Mutating a minibinder against a strictosidine synthase family protein

The binder covered a largely hydrophobic helix at the N-terminus of its target, a strictosidine synthase family protein from Pseudomonadota, along with neighbouring loops and short helices bearing several charges. All structures and binding outcomes here were predicted by computer, and none was measured.

Target sequence: MKAPVVRRVAGPAAGFFVAAVAYFCFWPVPVEPVSWVAQVPPGYVGAHAPNHLLSGLRRIDIGTEHGPEHMAIGPDGKLYAAMTSGNLVRMNLDGAKQEVFANTGGRVLGFAFDAGGRMVVADAMKGLLAIDSEGGVSLLTDRVSTNDPIVYANSVATGPDGTIYFTESSTRFAPADWGGTYEASVLDIIEQSATGRVLAFDPASRQARIVAHGLSFANGIALSSDGLNLFVNETGRYRIWTIDARANDIDVQSGSPQARILLDNLPGYPDNLLRGRDGRIWVGLFRPRNPAADSLAQRPFFRKILLRLPRSFLPTGKPYGHVFAIDEKGNVVRDLQDPDGTYPGTTGATETADRLYIHSLSAPAIGWVPR

Starting binder, 70 residues in three helices: MEKKYTMKEYFNNPDLRKEETEKRGILALKGFAALLKALETDDEGEREKYFKKFKSLSKEFIKLLKKYIK

Predicted starting complex, target first:
């Protein structure tokens, strides 16, 4: 009896097995992953030893809005927040008088105010924009040159001479073409082709130039106090760079003396990078590192398989709230954590005299702690 | 008859990507489970039940794979 049954099953089983192997091993995916070395995750040790300084985080109700991914204080003293809805909402510092200031029709991931009080905006769909005090939106640039479009603007910092520095997270995975900012970031980080760039825009000439390239998902950006250096988060490789602001299209992967690692081997994915008070520069880690993902860093074939697995099989870590501050030498001078992750996806922090406002990918409130 | 998608069309639609990737993976797992049950049982009726289930799941899995070939 068993031999005839085995013969009847063997043909269909072989066909199914071949189809399944063909799918998991060879199904087309849009990434060509690059082998790289992920350092062993440090865990929560030393300067990042576990604490609960964000666990008592207070909340400002924002109604139906959510995901205040980037916040800054405007020239009017109000708090401005870029929401997942696409709205830029402004309010008093206590959360009163909330109103929609602007909507770009794209997705604002970062903004800063220039010396004249204009909002300069990194819009992931539209490029580098300006917004006047009345909410009027205008294009600064959507390209470096005629044949070099900007397809994923992320973060922006304004210099004292009027130069606007901003990041392009990927030249490969435009959010407009790849399912939005989050989905495009997953493809870019899985690929690790390191197409992220640091760009500079001169408002007088209205020309853009490339400062640096070769970053795995270039993200938050800030100027050094003397304006000579840029601090830049590399989300996909868990580190912060110092880059000479006058550099001319250097490859950070080449060992150029104009780029050096400021702080390496972070325990999570760095997002925003914002100058605070008293020499502090605030960094958000929106998610802990995933050991399973790190173990595949040198295995491009298996990283392609991740895109073929059911979403329910993909390892996702528990939410973990984490923001920290560094000085300009990369020393950690503040470290605030919520290991339970009740305010999820902490992307950064905006510091005022009295409060630290915590940015979030997804939270239905604006979190803050007393300074 | 069945719509075929480019990779960009597929990946530029998060809901489609999530749904279709989940379906393919789950069909593969259920197919393996049905095959194993058909091989493990000593009861001829139960064996035939799981073999029919396996063949149905296998056909559905292969059909879904063809949806995206260009």
């Amino acid at each position: 009896m068993k031999a005839p049954v085995v013969r009847r099953v063997a043909g269909p089983a072989a066909g199914f097995f071949v189809a399944a192997v063909a799918y998991f091993c060879f199904w087309p995916v849009p990434v060509e992953p690059v082998s790289w070395v992920a350092q062993v995750p440090p865990g929560y040790v030393g300067a990042h030893a576990p604490n609960h300084l964000l666990s008592g985080l207070r909340r400002i109700d924002i109604g139906t809005e959510h995901g205040p991914e980037h916040m800054a204080i405007g020239p009017d003293g109000k708090l401005y927040a870029a929401m997942t809805s696409g709205n830029l909402v402004r309010m008093n510092l206590d959360g009163a008088k909330q109103e929609v200031f602007a909507n770009t029709g794209g997705r604002v991931l970062g903004f800063a105010f220039d010396a004249g009080g204009r909002m300069v905006v990194a819009d992931a769909m539209k490029g580098l924009l300006a917004i006047d005090s009345e909410g009027g939106v205008s294009l600064l640039t959507d390209r470096v040159s005629t044949n070099d479009p900007i397809v994923y603007a992320n973060s922006v910092a304004t210099g004292p001479d009027g130069t606007i520095y901003f990041t392009e997270s990927s030249t490969r995975f435009a959010p407009a073409d790849w399912g939005g900012t989050y989905e495009a970031s997953v493809l870019d980080i899985i690929e690790q082709s390191a197409t992220g760039r640091v760009l500079a825009f001169d408002p007088a000439s209205r020309q853009a130039r490339i400062v640096a390239h070769g970053l795995s998902f270039a993200n938050g950006i800030a100027l050094s106090s003397d304006g000579l250096n840029l601090f830049v988060n590399e989300t996909g490789r868990y580190r912060i760079w110092t880059i000479d602001a006058r550099a001319n299209d250097i490859d950070v992967q080449s060992g150029s003396p104009q780029a050096r690692i400021l702080l390496d081997n972070l325990p999570g994915y760095p997002d925003n990078l914002l100058r605070g008070r008293d020499g502090r520069i605030w960094v958000g880690l929106f998610r802990p590192r995933n050991p399973a993902a790190d173990s595949l860093a040198q295995r491009p074939f298996f990283r392609k398989i991740l895109l073929r697995l059911p979403r329910s099989f993909l390892p996702t870590g528990k939410p973990y709230g984490h923001v920290f501050a560094i000085d300009e030498k990369g020393n950690v001078v503040r470290d605030l954590q919520d290991p339970d992750g009740t305010y999820p996806g902490t992307t950064g922090a905006t510091e005022t005299a009295d409060r630290l406002y915590i940015h979030s990918l997804s939270a239905p409130a604006i979190g803050w702690v007393p300074r | 008859m069945e719509k075929k998608y480019t990779m960009k069309e597929y990946f530029n639609n998060p809901d489609l990507r999530k749904e279709e990737t989940e379906k393919r993976g789950i069909l593969a797992l259920k197919g393996f489970a049905a095959l194993l049950k058909a091989l493990e049982t000593d009861d001829e009726g139960e064996r035939e039940k799981y073999f029919k289930k396996f063949k149905s799941l296998s056909k559905e899995f292969i059909k879904l794979l063809k949806k995206y070939i260009k």

Each round mutated the template, meaning the best design so far, and was compared with it.

In silico, the first round's mutations, threonine 21 to tyrosine and glycine 25 to valine, lowered affinity sharply. In the binder's second helix, Thr21 had rested against the target's Arg308 and Leu309, while Gly25 grazed Pro310. The variant could not be placed reliably. Crowding was a plausible cause, though neither mutation could be singled out.

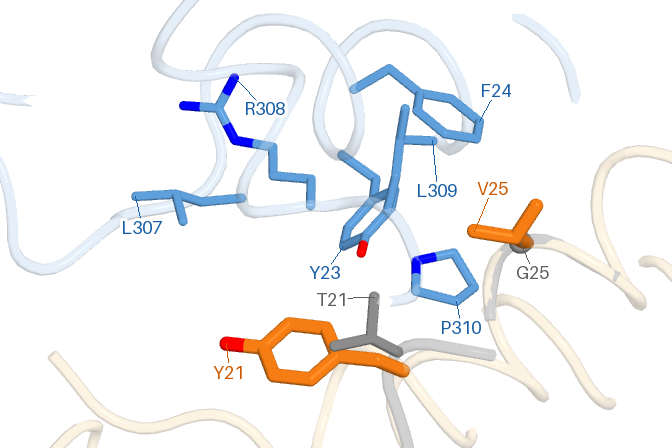
Threonine 21 to tyrosine and glycine 25 to valine near target Arg308, Leu309 and Pro310, with old side chains gray, new ones orange and target residues blue. Throughout, dashed lines are the polar contacts of just the one model drawn; the discussion ignores those that don't recur across predictions.

The next round combined arginine 24 to phenylalanine with leucine 65 to alanine, and the prediction fell far below the template. Arg24 had hydrogen-bonded to the target's Tyr23 and leaned on Trp27; Leu65, in the third helix, had covered both, plus Ala19. No dependable binding mode emerged, perhaps because two supports for the same aromatic pair changed together.

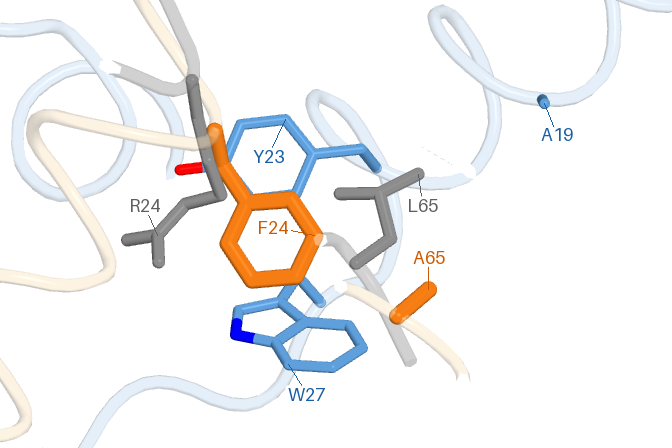
Arginine 24 to phenylalanine and leucine 65 to alanine, with target Ala19, Tyr23 and Trp27.

Upon mutation of glutamate 22 to serine and isoleucine 62 to methionine, the complex was predicted to form less readily. Ser22 kept the hydrogen bond to the backbone of target Arg311 but lost glutamate's contact with Pro310. Met62 met the target's Ala19 as isoleucine had. Lost packing at position 22 was a possible cause, but the mutations were not separated.

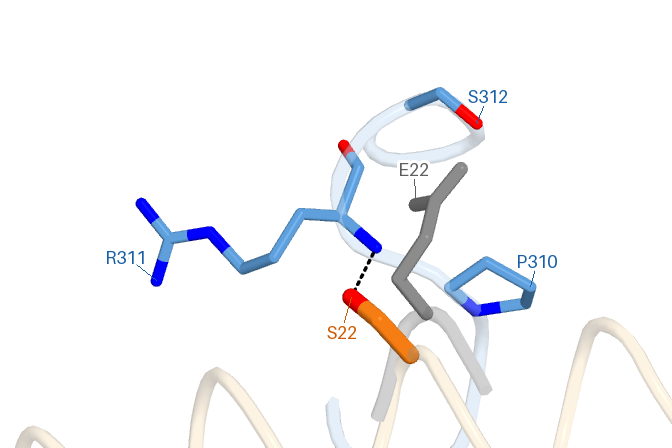
Glutamate 22 to serine, beside target Pro310, Arg311 and Ser312.

Glutamate 22 to aspartate, together with leucine 29 to aspartate, cut computed affinity heavily. Leu29 had lain against the target's Phe313, and the variant had no trustworthy position on the target. Burying a carboxylate beside an aromatic ring costs hydration, which made Asp29 a reasonable suspect.

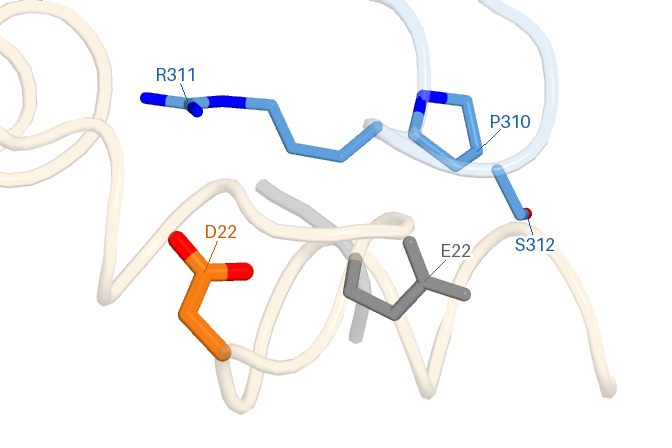
Glutamate 22 to aspartate near target Pro310 and Arg311, with the variant laid onto the earlier design's pose.

With lysine 8 to glutamine and arginine 17 to tryptophan, the design was modelled about level with the template, which was kept. Gln8, in the first helix, still touched the target's Asp177 and Trp178 but lost the salt bridge to Asp177. Trp17 traded a salt bridge with target Glu183 for packing against Leu307 and Arg311. Either the bridges mattered little or the new packing compensated.

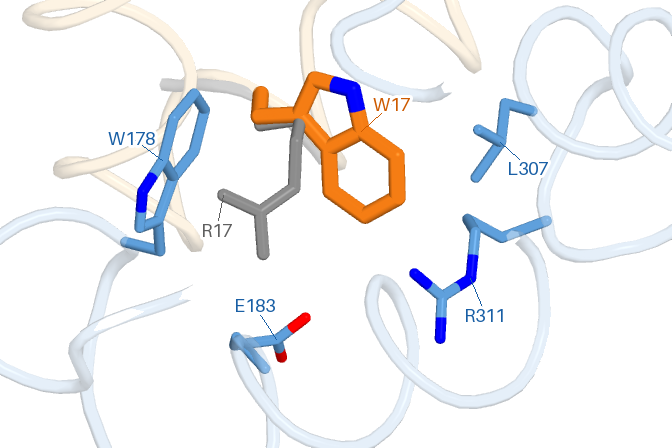
Arginine 17 to tryptophan, among target Trp178, Glu183, Leu307 and Arg311.

After proline 14 to tyrosine and leucine 65 to glutamate, the modelled complex formed about as readily, and the template stayed. Tyr14 extended proline's contact with target Gly179 to Trp178 and Glu183. Glu65 kept target Ala19 but let go of Tyr23 and Trp27, while the binder's Tyr10 gained a hydrogen bond to Trp27. Gains and losses may have cancelled.

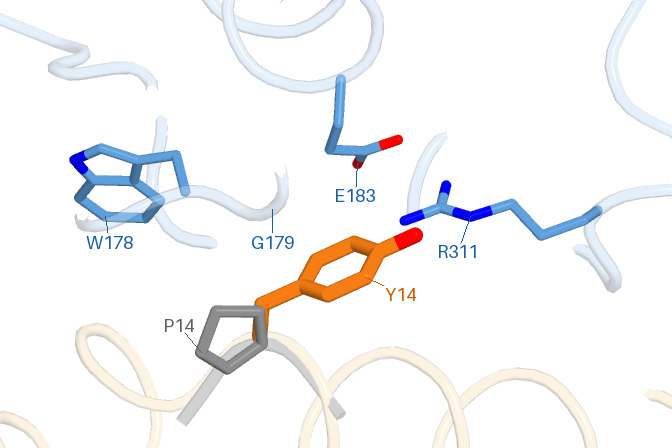
Proline 14 to tyrosine near target Trp178, Gly179 and Glu183, with the old binder laid onto the new pose.

In silico, glycine 25 to serine with arginine 47 to alanine raised affinity. Where glycine had only brushed the target's Pro310, Ser25 nestled against Phe24, Leu309 and Pro310. In the third helix, Ala47 retained arginine's contact with target Val5, and the binder's Leu39 reached Val6. Serine may have filled a small gap, although the credit belonged to the pair. Both mutations entered the template.

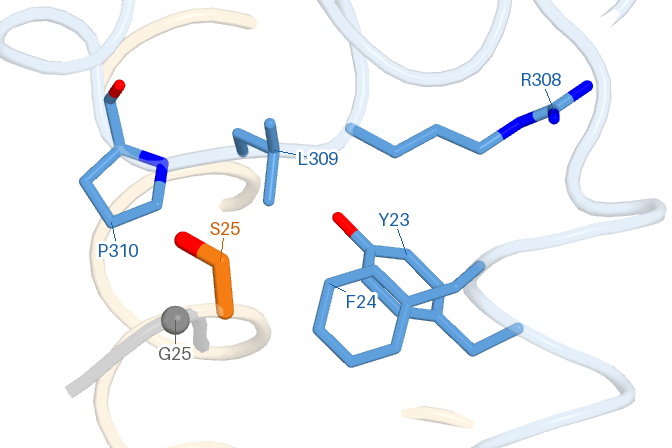
Glycine 25 to serine, beside target Phe24, Leu309 and Pro310.

A round pairing arginine 17 to threonine with glutamate 22 to aspartate was predicted to rank below this template. Arg17 had by then been lying against the target's Trp178, whereas Thr17 found no lasting partner. Asp22 left target Pro310 but kept the backbone hydrogen bond to Arg311 and added a salt bridge with it. The binder's Lys18 also lost its bridge to target Glu183. Threonine was perhaps too short.

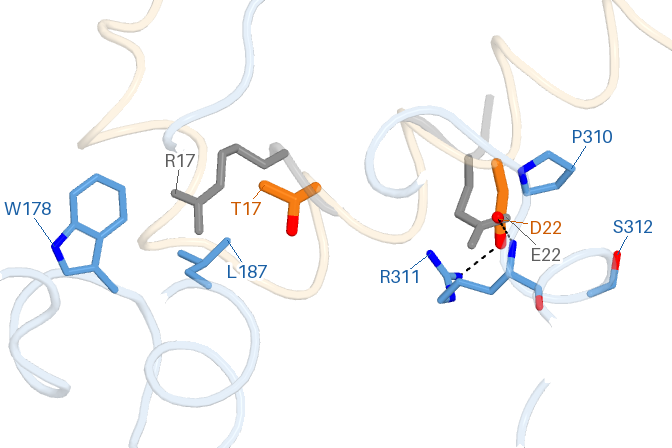
Arginine 17 to threonine and glutamate 22 to aspartate, with target Trp178, Pro310 and Arg311.

Upon mutation of arginine 17 to tyrosine and phenylalanine 51 to tyrosine, the complex was expected to form about as readily, so neither was kept. Tyr17 gave up the target's Trp178 and merely skimmed Glu183 and Arg311. Tyr51 preserved the ring's contacts with target Arg8 and Val9 and hydrogen-bonded to the Arg8 backbone. A new hydrogen bond often gains little, since it replaces one to water.

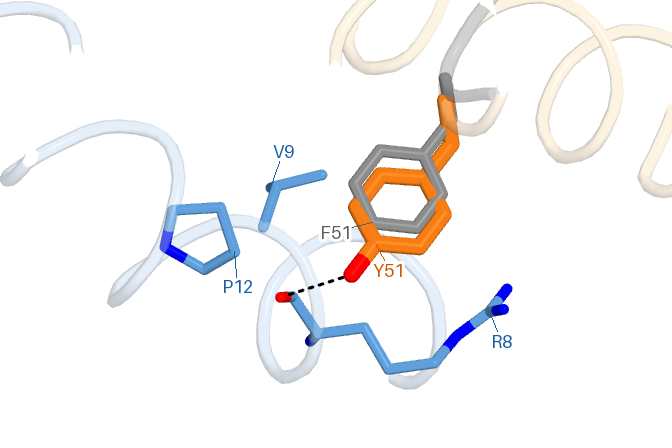
Phenylalanine 51 to tyrosine, next to target Arg8, Val9 and Pro12.

Aspartate 42 to glutamate with leucine 65 to lysine greatly lowered predicted affinity. In a binder loop, Glu42 lost aspartate's salt bridge to the target's Lys2. Lys65 left target Ala19 and Tyr23 and scarcely reached Trp27. Since glutamate at 65 had been tolerated in another pairing, lost leucine packing was not a sufficient explanation. The binder's Lys18 and Glu22 also lost their polar bonds to the target, suggesting a wider shift.

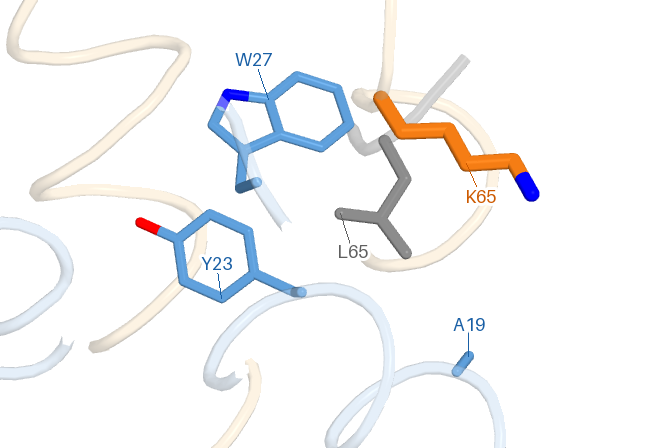
Leucine 65 to lysine, with target Ala19, Tyr23 and Trp27.

Modelling of glutamate 40 to arginine and phenylalanine 61 to arginine placed the variant far below the template. Glu40 had bonded to the target's Lys2 through its backbone, which arginine could also supply. Phe61 had spanned target Phe16, Ala19, Ala20 and Tyr23. No credible arrangement of the complex was found, and a charge in that nonpolar patch seemed the likelier cause.

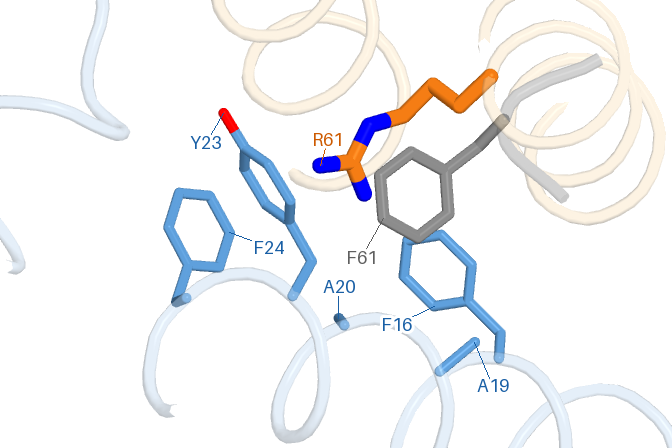
Phenylalanine 61 to arginine near target Phe16, Ala19, Ala20 and Tyr23, with the variant laid onto the earlier design's pose.

With alanine 38 to leucine alone, the predicted complex formed more readily. Near the end of the second helix, alanine had hardly reached the target's Val5. Leu38 covered Val5 and Val9 and made a backbone hydrogen bond to Lys2, while the binder's Phe51 and Phe54 gained contacts with those valines. A tighter hydrophobic cluster apparently outweighed the loss of the binder's Asp42 salt bridge and Leu39 contact with target Val6. Leu38 joined the template.

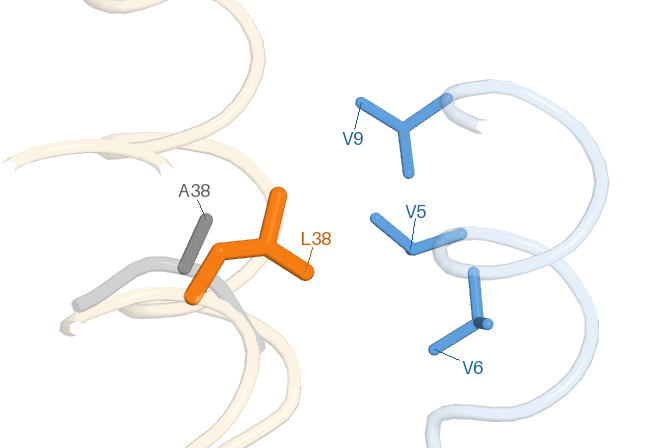
Alanine 38 to leucine, beside target Val5, Val6 and Val9.

In silico, asparagine 12 to lysine left affinity essentially unchanged. Asn12 had just grazed the target's Asp177; Lys12 formed a salt bridge with it and lay against Trp178, while the binder's Arg17 lost that tryptophan. The new charge pair brought no net gain, and the template stood.

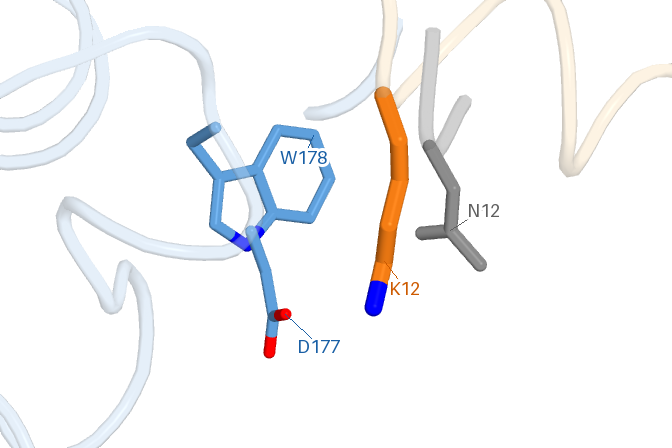
Asparagine 12 to lysine, with target Asp177 and Trp178.

Glutamate 22 to aspartate, now by itself, was computed to be level with the template and was not adopted. Asp22 again exchanged target Pro310 for a salt bridge with Arg311, keeping the backbone hydrogen bond. Although the template had since changed, this pointed to Asp29 and Thr17 as the likelier liabilities in the earlier pairs.

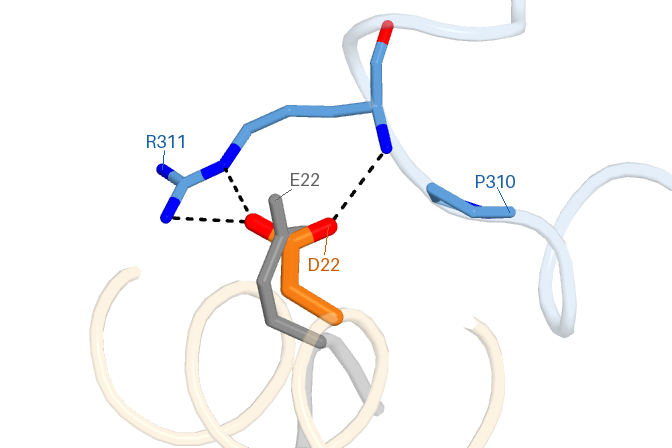
Glutamate 22 to aspartate, next to target Pro310 and Arg311.

Upon mutation of phenylalanine 11 to leucine and asparagine 12 to lysine, the complex was predicted to form more readily. Leu11 met the same target residues as phenylalanine, Pro28, Val29 and Pro30, and Lys12 lay against Trp178 without a salt bridge. The binder's Arg17 moved from Trp178 to Pro30, and its Lys18 no longer sat near the like-charged target Arg311. Because Lys12 alone had been neutral, the gain probably came from Leu11 or the combination. Both were kept.

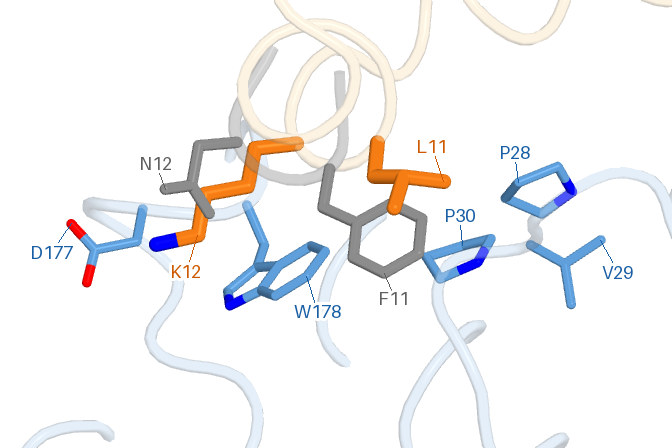
Phenylalanine 11 to leucine and asparagine 12 to lysine, with target Pro28, Val29, Pro30, Asp177 and Trp178.

That design was the best overall. It carried Leu11, Lys12, Ser25, Leu38 and Ala47, had a confidently modelled interface, and was predicted to bind far better than the start.

Final binder: MEKKYTMKEYLKNPDLRKEETEKRSILALKGFAALLKLLETDDEGEAEKYFKKFKSLSKEFIKLLKKYIK

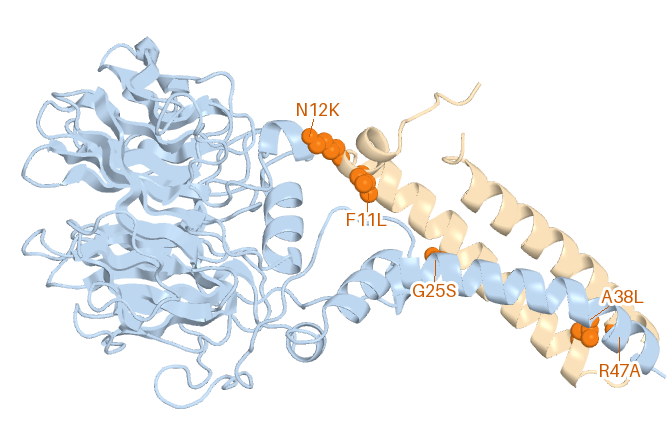
The final complex, with the target pale blue, the binder pale orange and side chains that differ from the start as orange spheres.

The predictions favored a continuous nonpolar face along the target's N-terminal helix: binder Leu38 and an aromatic residue at 51 over Val5 and Val9, Phe54 and Phe61 around Phe16, and Arg24 and Leu65 against Tyr23 and Trp27. Near the target's Pro310 and Phe313, they favored a small serine at binder position 25, leucine at 29, and either acidic residue at 22 to hold the Arg311 backbone. Leucine at 11, alongside Lys12, suited the target's Pro28 to Pro30 loop.

Judging from paired mutations, the changes to avoid were charges at binder positions 29 and 61, added bulk at 21 and 25 together, short side chains at 17, serine at 22, and alanine or lysine at 65. New salt bridges alone brought no predicted gain, whereas filling out hydrophobic contact at position 38 did.